# Shaping a minibinder against scyllo-inositol 2-dehydrogenase

The starting design was a 94-residue minibinder that lay with its first helix against the target, a bacterial NAD(+)-dependent scyllo-inositol 2-dehydrogenase. All structures and changes in binding described here were predicted, not measured.

Target sequence: MNRVRIAVIGAGAWGRNHVRTIGSLPEAALAGVCEVHPGRREEIARRYPGVLVTEDLDRVLSKADAAVVATPAATHALVAKRVIERGLPVLVEKPFALTVAEAESVAELAASRGVPVVVGHLLLYHPAIERLRAMVAQGELGEIYYLYSQRVNLGQVRPDENALWSFGPHDVSVAVHLLGHPPVRVTAHGMSYLQPGVEDVVFLTMEFESGVMAHVQMSWLDPHKERRLTVVGSKRMVVFDDMQPREKLKVYDKGVDRPPEYSSYGESLSIREGDIFIPRIPNVEPLTAELRHFVAVVQGKESPRTGVEGGIEVVSILAAASQSMAEGGRPVSLQLAGSRER

Starting design: GKVLVKIKLTSDSGKVKEYEKEVPEENWDPEVEEIFYELRDIFDEYGTTLTKELVEELLEELFEEAKMDLKELEEFLEGFEGEVINVNIWVRRL

On the binder's first helix, I42 and Y46 rested against target W14, while D41, D44 and E45 formed salt bridges with target R158, R227 and K94, respectively. The second helix faced target R16, R20, R46 and R47, and the third strand reached target Q156, K225 and P245.

## 1. F36P+V91I

Binder F36, in the first helix, and V91, in the third strand, both touched target Q156. Compared with the starting design, this candidate showed a large loss of predicted affinity. It could not be placed reliably on the target. Proline lacks the amide hydrogen that a helix needs, making F36P the likelier cause, although it was not tested alone.

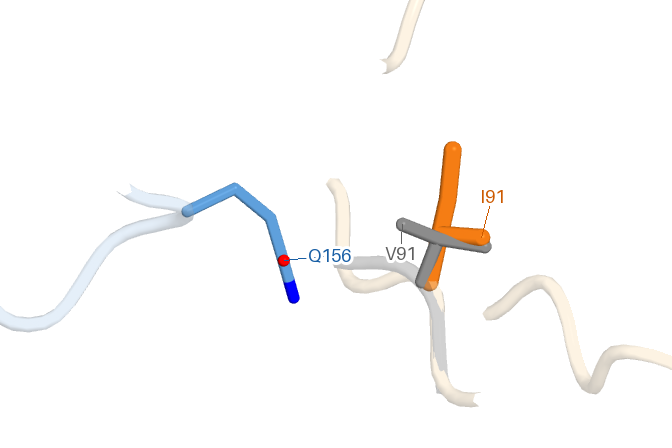
V91I near target Q156, with the variant laid onto the earlier pose, the old side chain gray, the new one orange and target residues blue. Each close-up shows one of several predicted models, with close polar atoms joined by dashes; the text counts only contacts that most of the models share.

## 2. I35F

Binder I35, in the first helix, had no lasting contact with the target. The I35F substitution greatly enhanced predicted affinity and was carried forward. The ring lay against target G12, A13 and R16. Glycine and alanine leave the backbone exposed, and a flat ring probably covered this surface where isoleucine fell short.

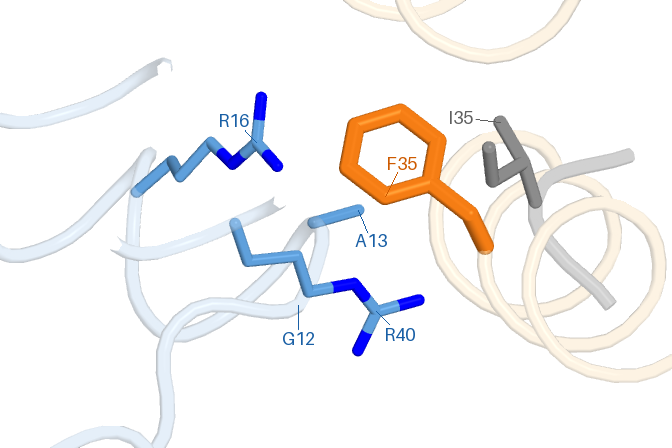
I35F with target G12, A13, R16 and R40.

## 3. V91H

Binder V91 now only grazed target Q156. In the V91H variant, predicted recognition of the target was poorer, so valine stayed. The backbone of H91 hydrogen-bonded to target Q156, a gain that left the decline unexplained.

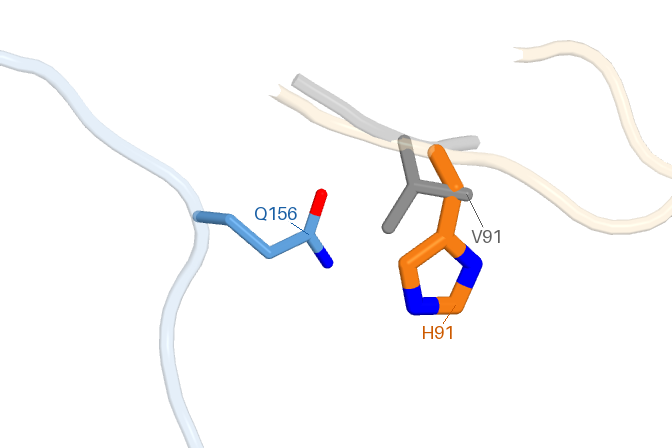
V91H beside target Q156.

## 4. T48L

Binder T48, in a loop, touched target P245 and hydrogen-bonded to target K248. T48L made for a far worse predicted binder and was dropped. Leucine reached target M243 and P245 but lost the bond to the lysine, suggesting that the small hydroxyl group mattered more than added hydrophobic bulk.

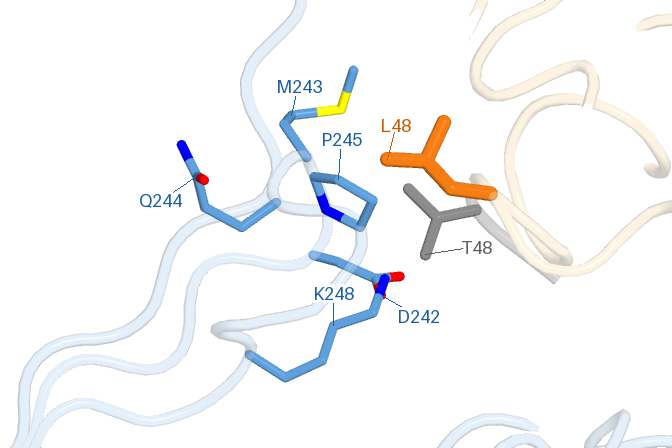
T48L among target D242, M243, Q244, P245 and K248.

## 5. F35Q+E64H

Binder F35 covered target G12, A13 and R16, while E64, in the second helix, paired with target R46 and R47 near the like-charged target E43. With F35Q+E64H, the modelled complex seemed much more loosely bound, and neither mutation was kept. Q35 found no stable partner, and H64 merely leaned on target R46. Losing the ring, the salt bridges or both could have been responsible.

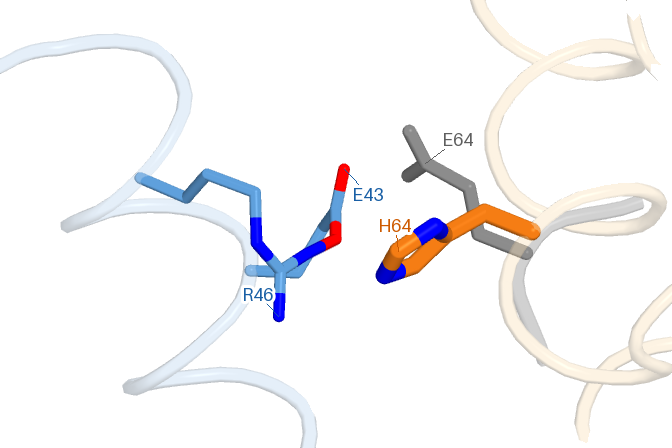
E64H near target E43 and R46, with the old binder laid onto the new pose.

## 6. E45I+V91Y

Binder E45 sat against target W14, L122 and H170 and paired with target K94, while V91 brushed target Q156. Compared with the best design so far, the binder carrying E45I+V91Y gained predicted affinity, and both mutations were carried forward.

I45 nestled among target W14, L123 and H170, with its backbone bonded to target R151. Y91 lay against target Q156 and made a backbone hydrogen bond to it. Burying a carboxylate is costly, so the largely nonpolar surroundings may have suited isoleucine better, but neither mutation was isolated.

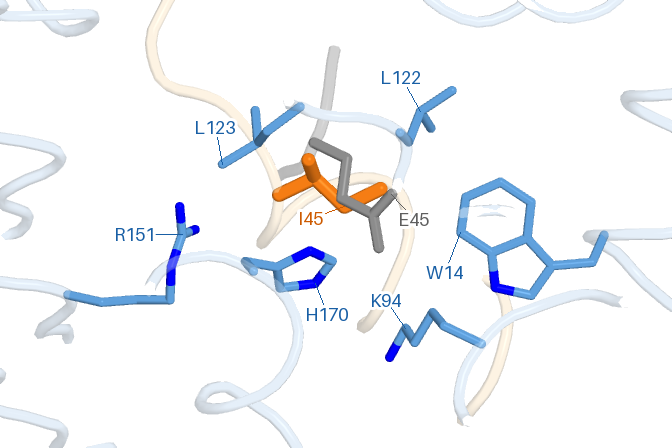
E45I among target W14, K94, L122, L123, R151 and H170.

## 7. Y37Q+I42Y

In the first helix, binder Y37 rested on target Q156 and R158, and I42 on target A13 and W14. The double substitution sharply reduced predicted affinity and was discarded. Q37 held no steady contact, while Y42 met target W14 and N17 and hydrogen-bonded to target E285. The loss of one ring or crowding by the other may have outweighed the new bond.

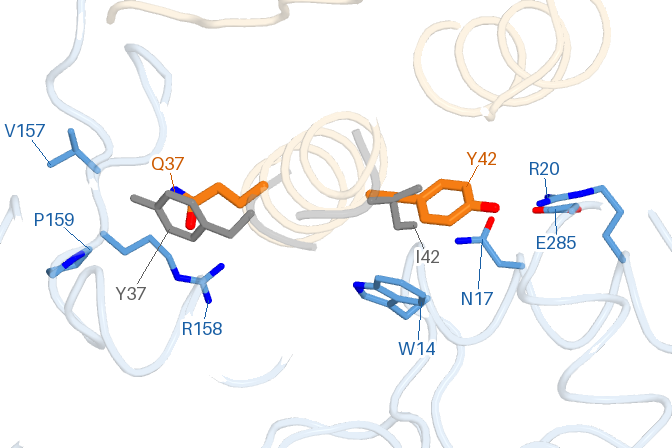
Y37Q+I42Y with target W14, N17, R20, V157, R158, P159 and E285.

## 8. F35Y

Binder F35 lay over target G12, A13 and R16. In the F35Y variant, predicted recognition was intact, and phenylalanine stayed. Tyrosine covered the same residues, supporting the inference that the ring was what counted.

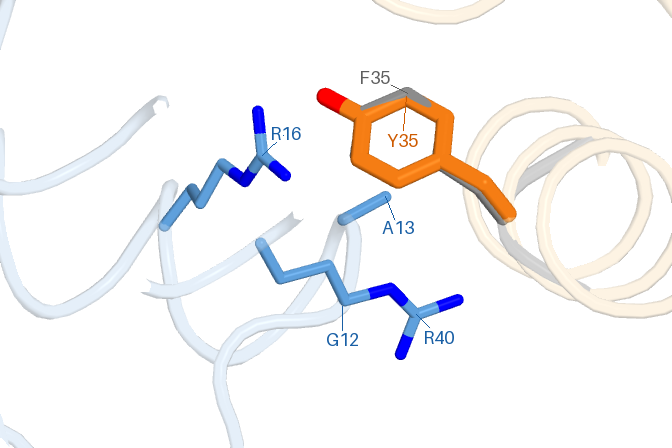
F35Y against target G12, A13, R16 and R40.

## 9. Y91K

Binder Y91 met target Q156 through packing and a backbone hydrogen bond. Y91K made for an essentially unchanged binder in the prediction and was not adopted. Lysine preserved the bond without the packing, so this ring appeared dispensable.

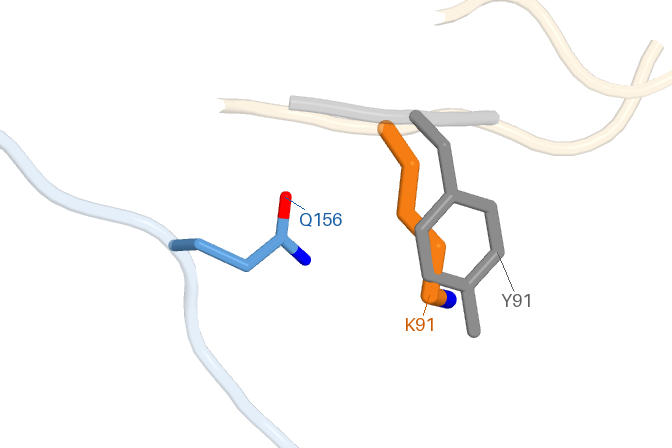
Y91K next to target Q156.

## 10. E34Q+Y46Q

In the first helix, binder E34 paired with target R158, and Y46 now touched target L122, L123, H126 and P286. With E34Q+Y46Q, the modelled complex seemed about as tightly bound, and the pair was set aside. Q34 only skimmed the arginine, while Q46 hydrogen-bonded to target N17 and E285, possibly offsetting the lost contacts.

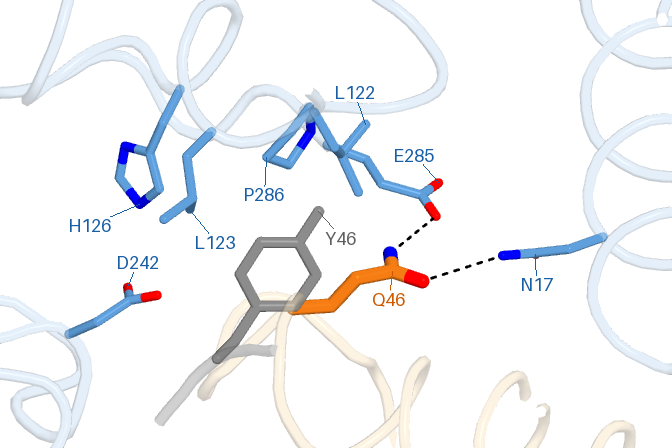
Y46Q with target N17, L122, L123, H126, D242, E285 and P286.

## 11. E60D+I89H

Binder E60, in the second helix, scarcely reached target R47, and I89, in the third strand, grazed target Q156. Relative to the best design so far, this candidate lost predicted affinity and was dropped. D60 formed a salt bridge with target R47, while H89 stayed marginal. These contacts did not explain the loss.

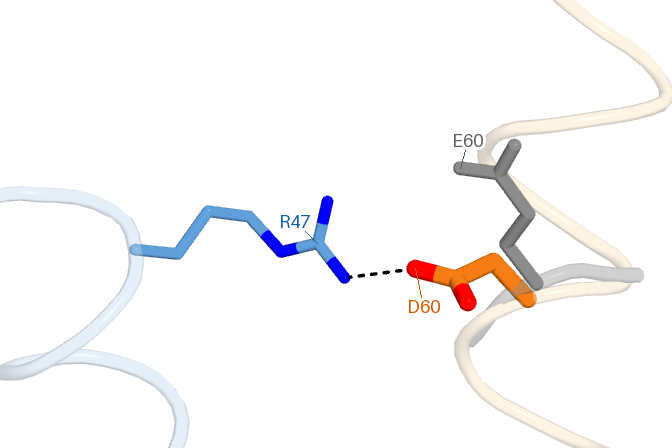
E60D beside target R47.

## 12. T49L+Y91I

Binder T49, in a loop, hydrogen-bonded to target H126 and D242 and touched target P286, while Y91 lay on target Q156. The substitutions were about neutral for predicted affinity and were not kept. L49 retained only the proline contact, and I91 reproduced the contacts of tyrosine. The hydroxyl of T49 thus seemed less important than that of T48.

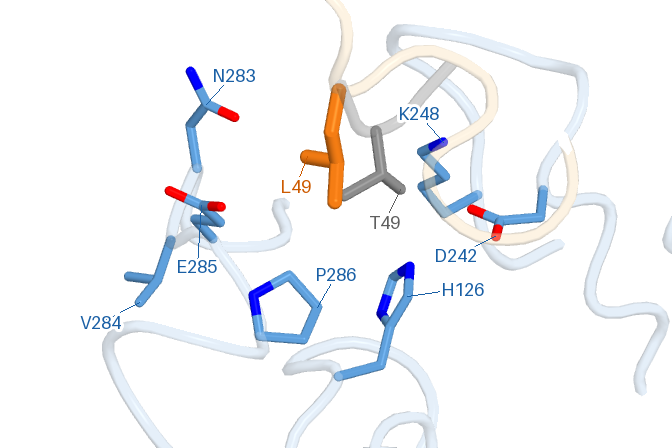
T49L with nearby target residues, including H126, D242 and P286.

## 13. F35M+E65I

Binder F35 covered target G12, A13 and R16, and E65, in the second helix, paired with that same arginine. In this variant, predicted recognition was poorer, so both residues stayed as they were. M35 touched only target A13, and I65 brushed target E43. Either mutation may have cost something by letting go of target R16.

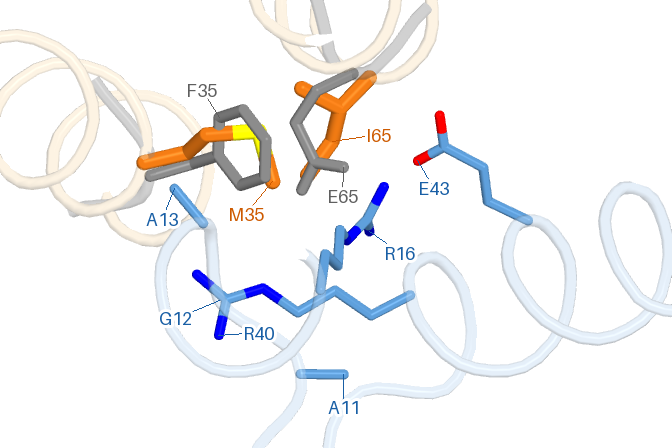
F35M+E65I with target A11, G12, A13, R16, R40 and E43.

## 14. E34A+E83W

Binder E34 and the loop residue E83 formed salt bridges with target R158 and R246, respectively. E34A+E83W made for a binder of similar predicted strength and was not adopted. A34 grazed target R40, and W83 settled on target P245. Binder D41 took over the pairing with target R158, which may have cushioned the change.

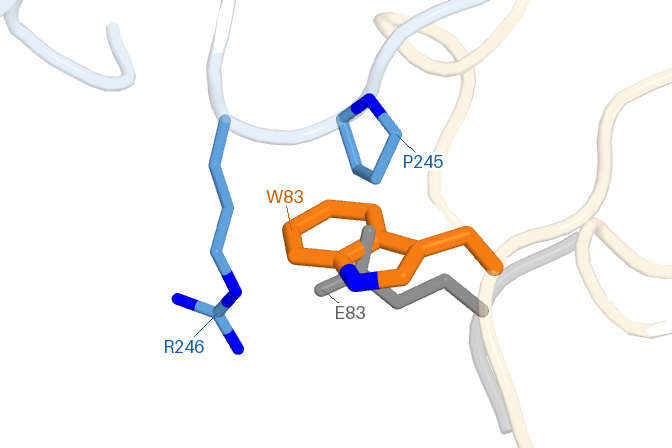
E83W near target P245 and R246.

## 15. R40D+N86D

The binder's R40, in the first helix, bonded to the backbone of target Q156 but sat near the positive target R158. Binder N86, in the third strand, hydrogen-bonded to target K225. With R40D+N86D, the modelled complex seemed more tightly bound, and both mutations were carried forward.

D40 hardly touched target Q156, while D86 formed a salt bridge with target K225 and met target M243. Binder D41 also engaged target W14 and K94. Relieved repulsion and new charge pairing plausibly helped, though the two mutations could not be separated.

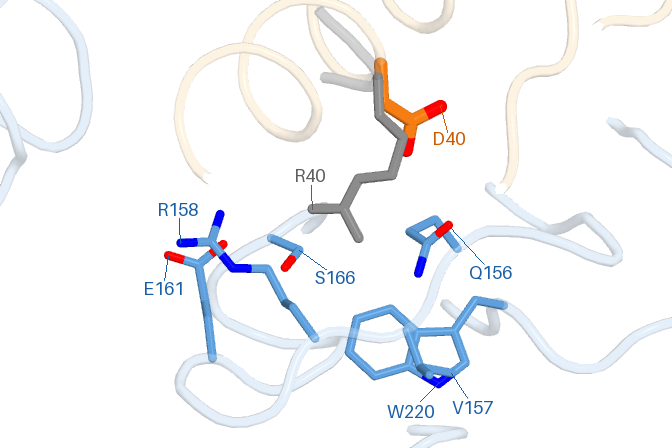
Binder R40D with target Q156, V157, R158, E161, S166 and W220.

## 16. D44A+L54I

Binder D44 paired with target R151 and R227, and L54, in the second helix, leaned on target R20. Compared with the best design so far, this candidate showed a loss of predicted affinity and was discarded. I54 kept its contact, whereas A44 offered only a backbone bond to target R227. The missing salt bridges were the likelier cause.

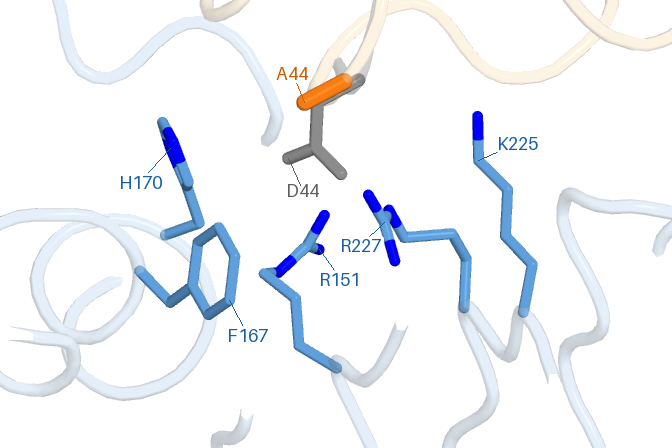
D44A among target R151, F167, H170, K225 and R227.

## 17. W90L

Binder W90, in the third strand, lightly touched target G155 and Q156. The W90L substitution was roughly neutral for predicted affinity, and tryptophan stayed. Leucine made firmer contact with both residues, suggesting that a large ring was unnecessary here.

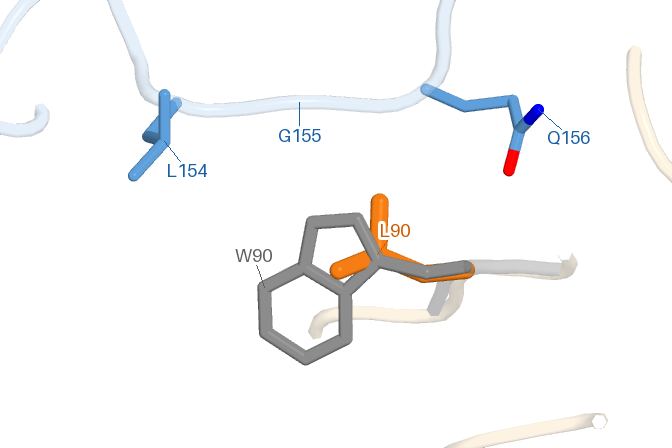
W90L beside target L154, G155 and Q156.

## What the predictions favored

The best design overall was candidate 15, which carried I35F+R40D+E45I+N86D+V91Y. It was predicted to bind far better than the start, with a confidently modelled interface.

Final design: GKVLVKIKLTSDSGKVKEYEKEVPEENWDPEVEEFFYELDDIFDIYGTTLTKELVEELLEELFEEAKMDLKELEEFLEGFEGEVIDVNIWYRRL

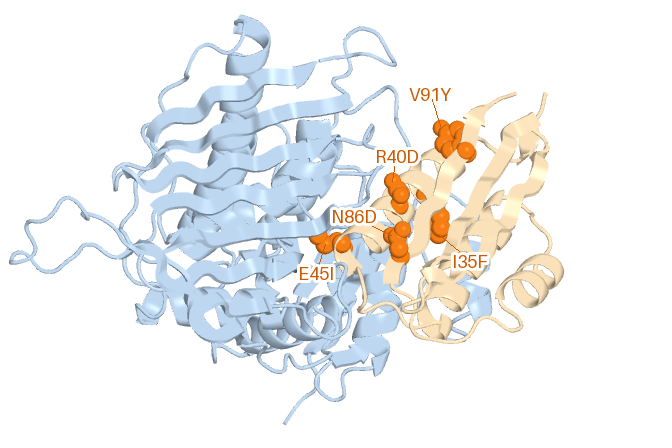
The final complex, with the target pale blue, the binder pale orange and side chains that differ from the start as orange spheres.

The predictions favored an interface carried by the binder's first helix and the loop after it. The clearest preferences were an aromatic ring at position 35, over target G12, A13 and R16, and threonine at 48, bonded to target K248. Paired mutations pointed less directly to a hydrophobic residue at 45 beside target W14, aspartates at 44 and 86 facing the target's positive charges, and an acid in place of arginine at 40.

Binder positions 34, 46, 49, 83 and 90 tolerated the changes tried, and tyrosine at 91 could give way to lysine or isoleucine. The predictions argued against proline within the first helix, nonaromatic residues at 35, leucine at 48, histidine at 91, and the pairs Y37Q+I42Y and E60D+I89H. Candidates that removed the acids at 44, 64 or 65 also fared worse, though always alongside another mutation.